Side-chain swaps in an antibody Fv designed against an ESAT-6-like protein

Target, an ESAT-6-like protein from Mycobacteriaceae (residues written without a prefix): MSQIRHSFAAIEGQLAEMTGTVAVLTAKREEMDSELTTWTNYWHGDAHEAANQFSRRVTSTLDNVITATNNYIKKANIANEEMRAQEATNAAQWA

Starting Fv (heavy chain H: and light chain L:, each numbered sequentially): VH: EVQLVESGGGLVQPGGSLRLSCAASGFTFSDYNMDWVRQAPGKGLEWVADVNPKEDLVIYNQRFKGRFTLSVDRSKNTLYLQMNSLRAEDTAVYYCARLQGRLRNFDYWGQGTLVTVSS VL: DIQMTQSPSSLSASVGDRVTITCKASQDILIFVAWYQQKPGKAPKLLIYSARRLQTGVPSRFSGSGSGTDFTLTISSLQPEDFATYYCQQGYGLRYTFGQGTKVEIK

Computed backbone of the complex, before any changes:
Amino acid sequence: MSQIRHSFAAIEGQLAEMTGTVAVLTAKREEMDSELTTWTNYWHGDAHEAANQFSRRVTSTLDNVITATNNYIKKANIANEEMRAQEATNAAQWA
Amino acid sequence: EVQLVESGGGLVQPGGSLRLSCAASGFTFSDYNMDWVRQAPGKGLEWVADVNPKEDLVIYNQRFKGRFTLSVDRSKNTLYLQMNSLRAEDTAVYYCARLQGRLRNFDYWGQGTLVTVSS
Amino acid sequence: DIQMTQSPSSLSASVGDRVTITCKASQDILIFVAWYQQKPGKAPKLLIYSARRLQTGVPSRFSGSGSGTDFTLTISSLQPEDFATYYCQQGYGLRYTFGQGTKVEIK
């Protein structure tokens, strides 16, 4: 009983850490978008176009990682809440 | 243009049930999380629930867990809120809102539908 | 849950005044703050996202600043159409919360 409750708290702590990590990544991604817009305004030519295409691939990859990580955090939170609710139901049966 | 149209509000007795609908148009429905946000008369905004419509992943405000169920019908681009065991404190305007991607803010809102819980 | 505390709860101001509204988060939320305007009988309208970015179509007299826990919405020269209630909102975690609102009234 108490070991199961410690496992839920440990999972919640890990999810909070992942939330913070992906939040930092998201803030950096937002900063990159601002920098790319500024750079596009001041540069023209073939080298600029090639660098812009590369930067769009990097930002697209980053967006996919952020989305996947946020979805994982949400799924894990839902599963943890469901297991916690089932544990509470089981405990009530024995009370 | 992006449009969100809520419906299904009305007068209901305490303990009753009501299902709200939000019809979405003007954007790719599956690309955005969709939310319900409510506002009691003369009060502030209170977030209710969020759904990722691609995977039907729902997160609820803990105050409403067990009483409210959020679901989607992707074939109709429609968001639902099933409200059970309604109480007087659930009297509010219920807004449908679109969550802006990774930025997690609400860029489009419906006009709201009023739910009144009263004897 | 992350609490968002707005100050002041209400204020009176005249057209042309500079108005400042603050919002304090109960934990570090980086830049995950949005600001909304709401007029009576209407849905909220997004003004500012990511703490300082102006939403398309919003007048430039609106600006946002801050990061971490302390955030500010500024109206540089209040206009008649700006008398409304303003809300901050955090988008940091899985569950979103709003400040209690700030009503801006005509003096």

Every structure and every effect on binding described here was a computed prediction about the interface, with nothing measured.

1. The first step applied H:E55R+L:I31T+L:Y92R to the starting design, the initial incumbent. H:E55 had formed a salt bridge with target K75, L:I31 had rested on A27, and L:Y92 on T19 and A23. The swaps were predicted to be severely damaging. No reliable pose emerged, so new contacts could not be read, but repulsion between H:R55 and K75 was one plausible cause.

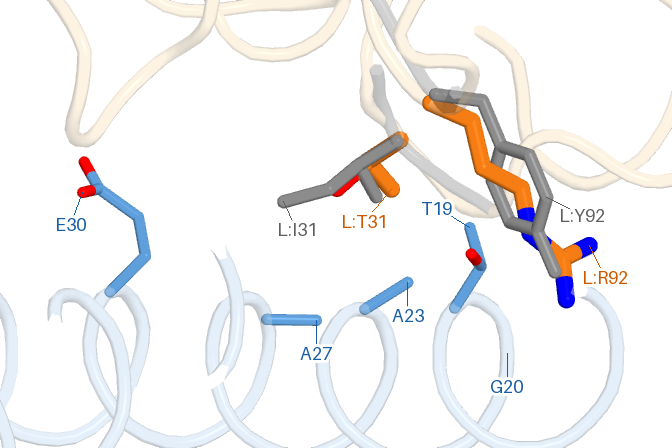
L:Y92R and L:I31T, laid onto the earlier pose near T19, A23 and A27, with old side chains gray, new ones orange and target residues blue. The close-ups each come from a single predicted structure, whose polar contacts are dashed; the text goes by what most predictions agree on, which may be fewer bonds.

2. In H:L103F+L:Y92P+L:L94V, the outgoing H:L103 had grazed E30, L:Y92 had covered T19 and A23, and L:L94 had lain against I73, K74 and N77. This was predicted to impair binding greatly. The complex could not be modelled with confidence, leaving no contacts to interpret, although proline's restricted backbone may have distorted CDR-L3.

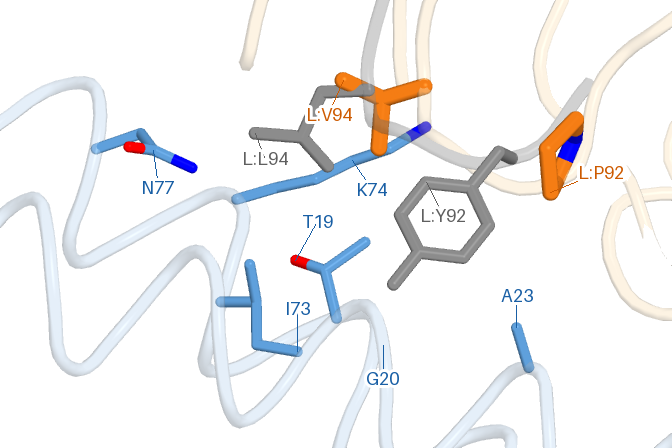
L:Y92P and L:L94V with target T19, A23, I73, K74 and N77.

3. Next came H:L57S+L:L30Y+L:Y92T. H:L57 had touched K75, L:L30 had met A23 and V24, and L:Y92 had met T19 and A23. The set was predicted to be tolerated, with no real gain, so the incumbent stayed. L:Y30 hydrogen-bonded to the A16 backbone and covered T19, G20 and A23, while H:S57 lost steady contact and L:T92 only brushed T19. The new tyrosine may have compensated for the one removed from the same patch.

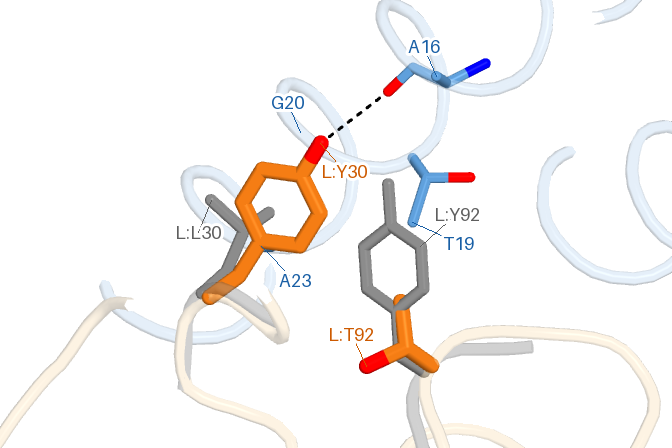
L:L30Y and L:Y92T near A16, T19, G20 and A23, with the old binder laid onto the new pose.

4. H:V58T+L:Y49R+L:G93S altered the periphery: H:V58 had skimmed I78, L:G93 had skimmed T19, and framework residue L:Y49 had lacked a steady partner. The predicted effect was about neutral, and the swaps were not kept. L:R49 gained a salt bridge and L:S50 a hydrogen bond, both with E30, but H:I59 slipped off I78 and L:L94 off N77. Gains and losses perhaps cancelled.

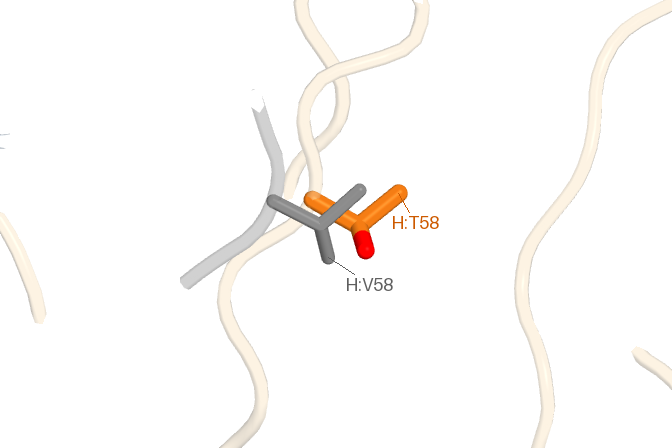
H:V58T, with no target residue near enough to draw.

5. Before H:L57F+H:I59L+H:R104Q, H:L57 had leaned on K75, H:I59 on K74 and I78, and H:R104 had hydrogen-bonded to N70. The combination was predicted to improve binding and became the incumbent. H:F57 spread across N71, K74, K75 and I78, H:L59 kept its predecessor's partners, and H:Q104 settled against N70. Hydrogen bonds also appeared from H:N33 to N71 and from the H:G101 backbone to N70. A broad aromatic ring probably suited the surface formed by isoleucine and the lysines' hydrocarbon stems, though its contribution was not isolated.

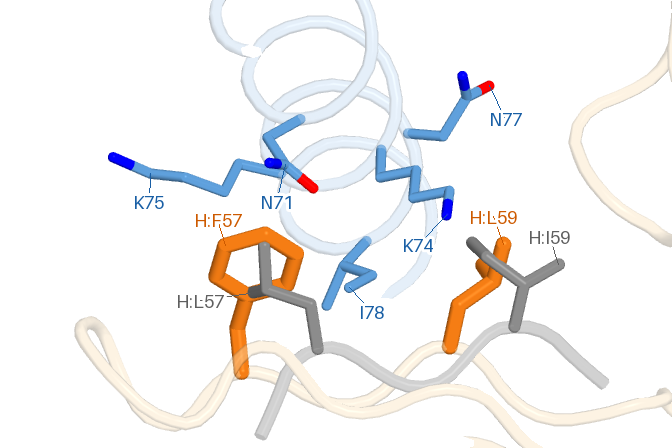
H:L57F and H:I59L beside N71, K74, K75 and I78.

6. H:D50L+H:N52Q+H:L103A replaced a salt-bridge partner of K74 and two residues lightly touching N71 and E30, respectively. These swaps were predicted to be highly damaging. H:Q52 lay against N71 and H:Q104 found a hydrogen bond to K74, but H:L50 and H:A103 held nothing steadily, H:F57 left N71, and H:L59 left K74. Depriving a partly enclosed lysine of its countercharge was a likely cost.

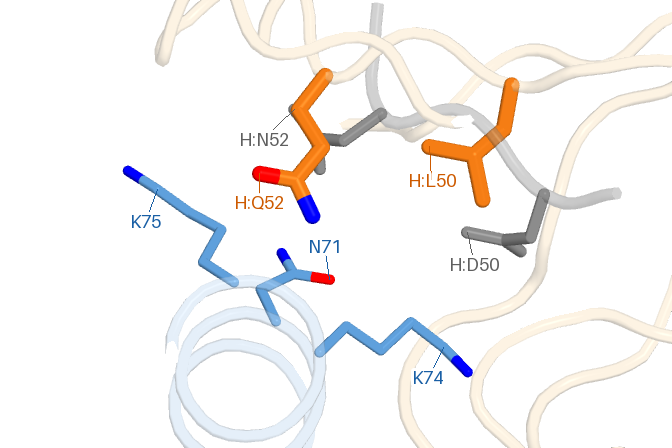
H:N52Q and H:D50L facing N71, K74 and K75.

7. With H:N33T+H:L99N+L:S50Y, the contacts in question were the H:N33 hydrogen bond to N71, a faint touch of H:L99 on K74, and L:S50 resting against E30. Binding was predicted to be sharply impaired. L:Y50 still met E30, but neither new heavy-chain residue engaged the target, and the H:G101 backbone bond to N70 vanished along with some packing on I66 and I78. Losing the hydrogen bonds may have loosened the heavy chain's seat on this helix.

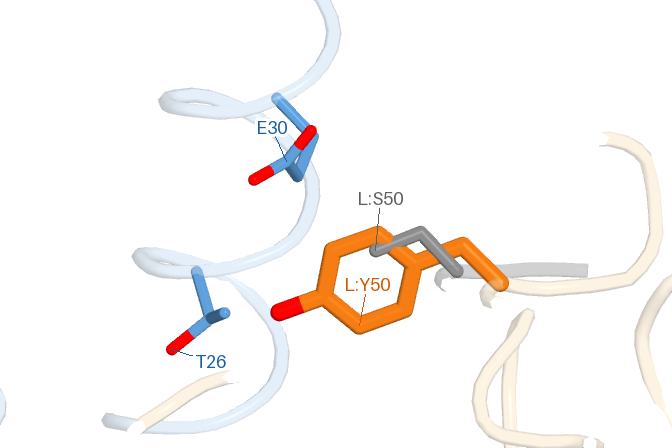
L:S50Y next to T26 and E30.

8. H:F57L+H:V58A+H:R102S changed the ring spanning N71, K74, K75 and I78, its neighbor that skimmed I78, and a CDR-H3 arginine. That arginine had salt-bridged E30 and D63, touched I66 and the like-charged R29, and bonded to T67 through its backbone. The step was predicted to be damaging. H:L57 reached only K75, and H:S102 kept contact with D63, I66 and T67 without the salt bridges. Reduced coverage and lost charge pairing could each have contributed.

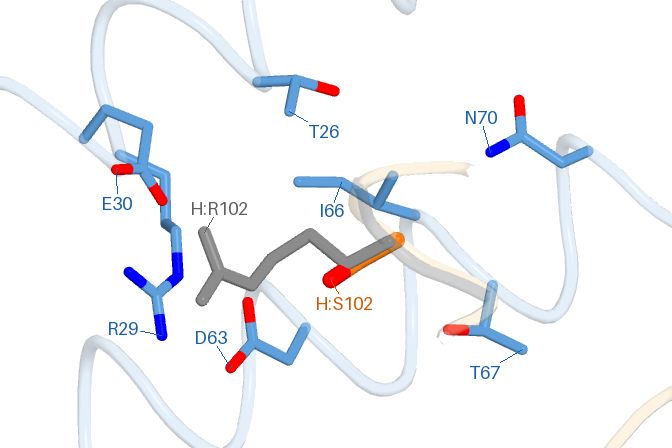
H:R102S among R29, E30, D63, I66 and T67.

9. The swaps here were H:N52S+H:G101N+L:F32N. H:N52 had grazed N71, the H:G101 backbone had bonded to N70, and L:F32 had covered A23 and T26. Predicted to be advantageous, all three were carried forward into a new incumbent. H:N101 kept the backbone bond and added packing on T67, while H:E55 gained a hydrogen bond to N71 and H:Q104 one to K74. These polar additions apparently outweighed the fainter contacts of L:N32 and the loss of the H:R102 backbone bond to T67, but no single swap could be credited.

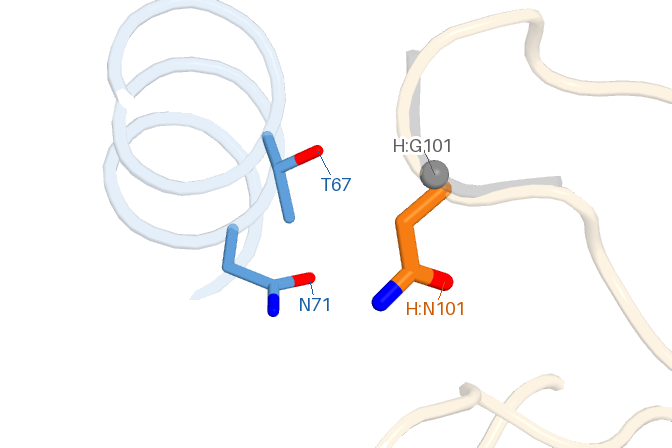
H:G101N alongside T67 and N71.

10. H:L59A+H:R102Y+L:S50R exchanged the leucine on K74 and I78, the arginine paired with E30 and D63, and the serine against E30. A large impairment of binding was predicted. H:A59 scarcely reached its partners, and H:Y102 packed broadly but offered a hydrogen bond to E30 in place of the salt bridges. L:R50 touched T26 and E30 without forming a salt bridge, and the H:E55 and H:Q104 hydrogen bonds disappeared. Added bulk seemingly could not replace the lost polar and hydrophobic contacts.

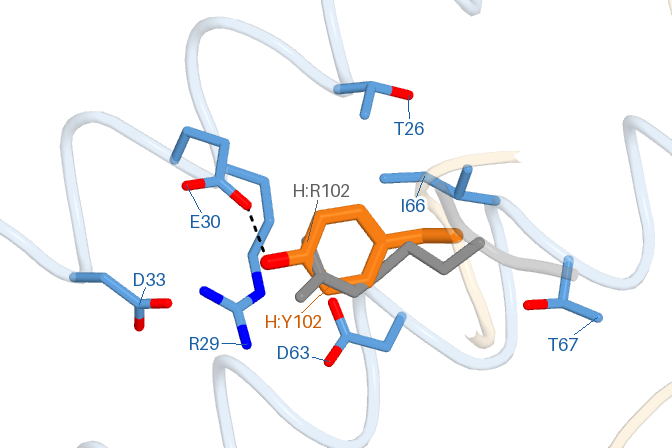
H:R102Y surrounded by T26, R29, E30, D63 and I66.

11. Ahead of H:E55M+H:N101R+H:L103M, H:E55 had held N71 and K75, H:N101 had engaged T67 and N70, and H:L103 had brushed E30. The changes were predicted to impair binding. H:M55 made no lasting contact, H:R101 bonded to N64 and T67 instead of N70, and H:M103 met T26. Because H:D56 took over the salt bridge with K75, the lost hydrogen bonds to N70 and N71 may have mattered more than charge.

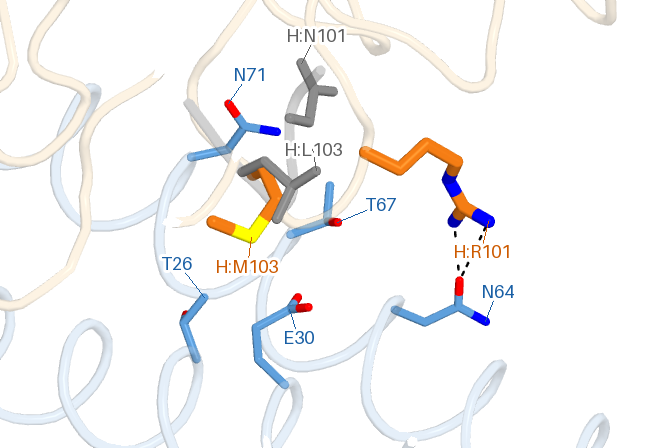
H:N101R and H:L103M with T26, E30, N64 and T67.

12. H:F57T+H:L103R+L:Y96Q involved the ring lying between N71 and I78, the leucine near E30, and a tyrosine hydrogen-bonded to K74. Together the swaps were predicted to be damaging. H:R103 gained a salt bridge with E30, but H:T57 touched only K75, L:Q96 lost hold of K74, and H:E55 parted from N71 and K75. The new ion pair probably could not repay the losses around the lysines.

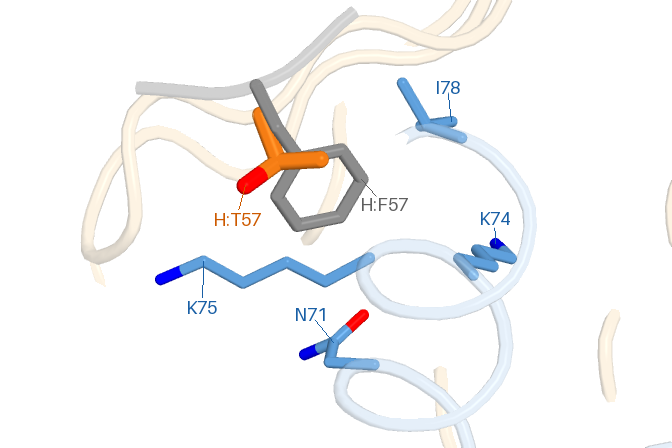
H:F57T opposite N71, K74, K75 and I78.

13. H:E55Y+H:F57L+H:N101G replaced the glutamate bonded to N71 and K75, the adjacent ring that also covered K74 and I78, and the asparagine on T67. Impaired binding was the prediction. H:Y55 merely rested on N71, H:L57 kept K75 and I78, and H:G101 retained the backbone bond to N70. H:L59 also came away from K74 and I78, suggesting that the CDR-H2 side chains supported one another's placement.

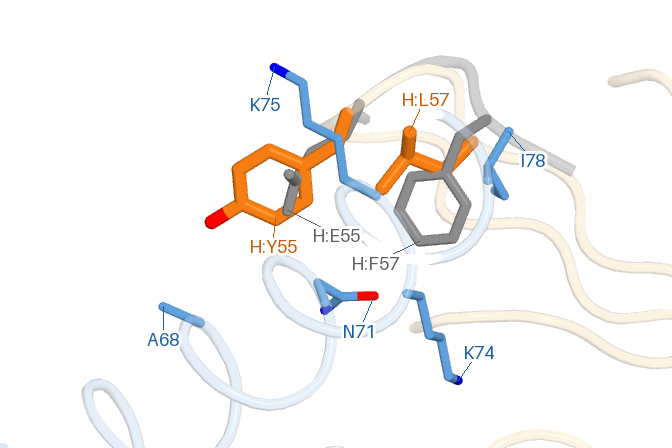
H:F57L and H:E55Y near A68, N71, K74, K75 and I78.

14. For H:F57V+L:Y49D+L:S50P, the old contacts were those of H:F57 with N71, K74, K75 and I78, and of L:S50 and, faintly, L:Y49 with E30. The set was predicted to be very damaging. H:V57 retained only K75, and neither L:D49 nor L:P50 held the target. L:A51 reached E30, but L:I31 left it and L:R53 lost its hydrogen bond there. An acid near E30, a constraining proline and the smaller valine were all possible causes.

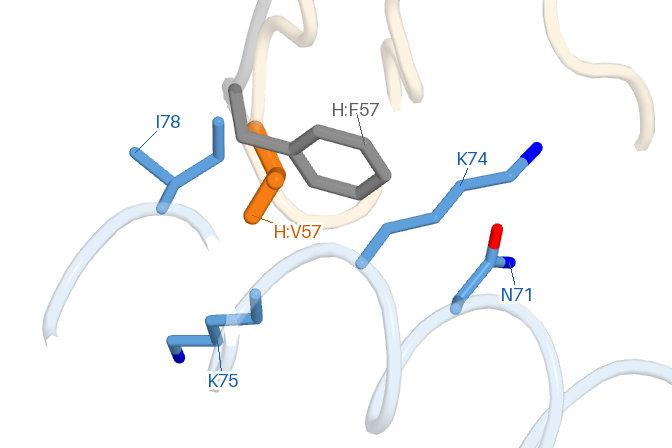
H:F57V shown with N71, K74, K75 and I78.

15. H:E55Y+H:F57L+L:L30I revisited the glutamate and ring that had shared N71 and K75, along with the leucine on A23 and V24. It was predicted to impair binding severely. L:I30 kept the same partners, H:Y55 touched N71 without a salt bridge, and H:L57 engaged K74 and K75. Elsewhere, H:L59 left I78, H:N101 lost its backbone bond to N70, and H:Q104 its packing there. That disturbance of CDR-H3 might explain why the predicted loss exceeded that of step 13.

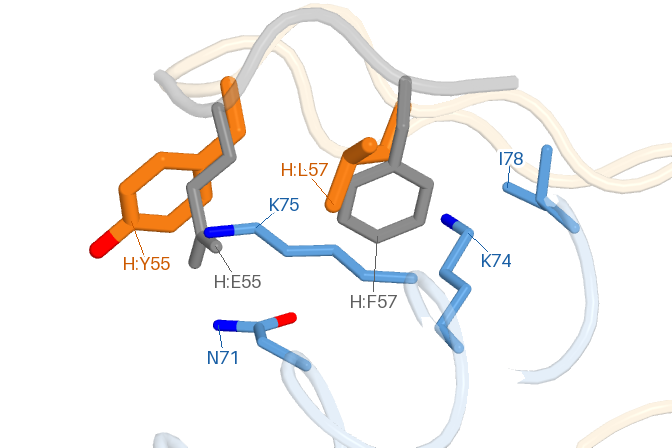
H:F57L and H:E55Y beside N71, K74, K75 and I78.

16. In H:E55D+L:L94I+L:Y96R, the glutamate had bonded to N71 and K75, the leucine had lain on I73, K74 and N77, and the tyrosine had hydrogen-bonded to K74. These swaps were predicted to be strongly damaging. Without a trustworthy pose the cause stayed uncertain. Arginine near K74 may have been repelled, though even the two conservative swaps altered reach or shape.

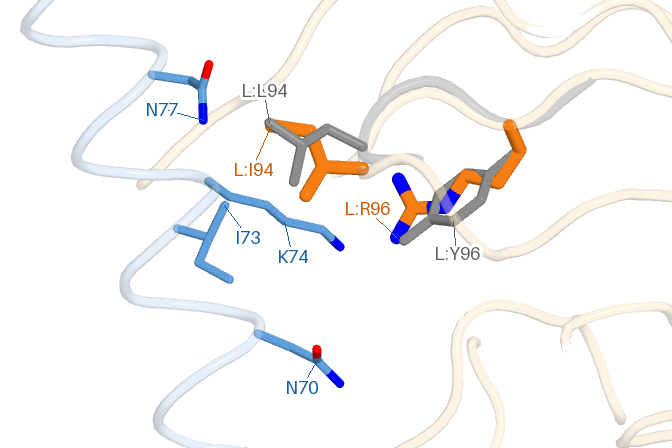
L:L94I and L:Y96R, laid onto the earlier pose near N70, I73, K74 and N77.

17. H:F57S+H:R102Q+H:L103R exchanged the ring over K74 and its neighbors, the arginine bridging E30 and D63, and the leucine grazing E30. This was predicted to impair binding, and the incumbent stood. H:S57 only skimmed K75 and I78, and H:E55 lost N71 and K75. H:Q102 touched D63 and I66 without salt bridges, while H:R103 sat near the positive R29. Moving the charge one position along apparently did not reproduce its role, although losing the ring confounded that reading.

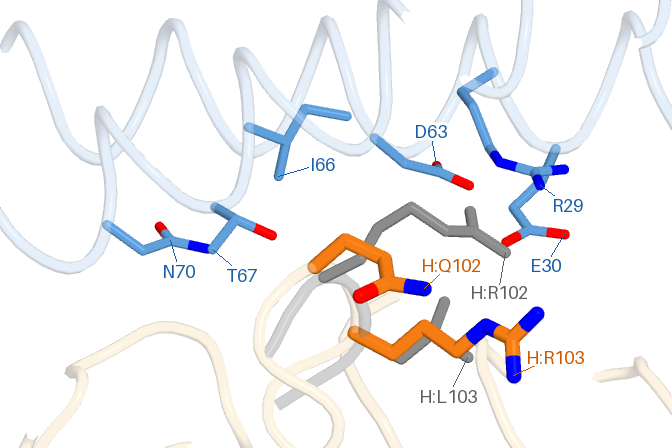
H:R102Q and H:L103R among R29, E30, D63 and I66.

The best design overall came from step 9. It carried H:N52S+H:L57F+H:I59L+H:G101N+H:R104Q+L:F32N, had a confidently modelled interface, and was predicted to bind better than the start.

Final sequence: VH: EVQLVESGGGLVQPGGSLRLSCAASGFTFSDYNMDWVRQAPGKGLEWVADVSPKEDFVLYNQRFKGRFTLSVDRSKNTLYLQMNSLRAEDTAVYYCARLQNRLQNFDYWGQGTLVTVSS VL: DIQMTQSPSSLSASVGDRVTITCKASQDILINVAWYQQKPGKAPKLLIYSARRLQTGVPSRFSGSGSGTDFTLTISSLQPEDFATYYCQQGYGLRYTFGQGTKVEIK

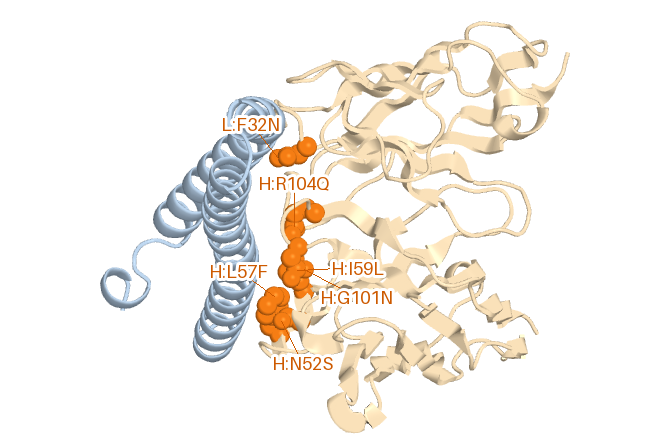
The whole final complex, with the target pale blue, the binder pale orange and side chains that differ from the start as orange spheres.

Because swaps always came in groups, preferences at single positions remained inferences. The predictions favored close coverage of the target helix from T67 to E81: an aromatic ring at H:57, aliphatic side chains at H:59 and L:94, and acids at H:50 and H:55 for K74 and K75. Around these, H:N33, H:N101, H:Q104 and L:Y96 supplied neutral hydrogen bonds to N70, N71 and K74. The target's acids were met by basic residues, with H:R102 serving E30 and D63, and the untested L:R53 serving E30 and H:K65 and L:R95 serving E81. The patch around T19 and A23 appeared more adaptable.

The predictions disfavored sets that shrank H:F57, removed those acids or H:R102, put arginine beside the target's lysines, or introduced proline into the light-chain loops. They favored added contacts when the packing and polar bonds around N70, N71, K74 and K75 were preserved.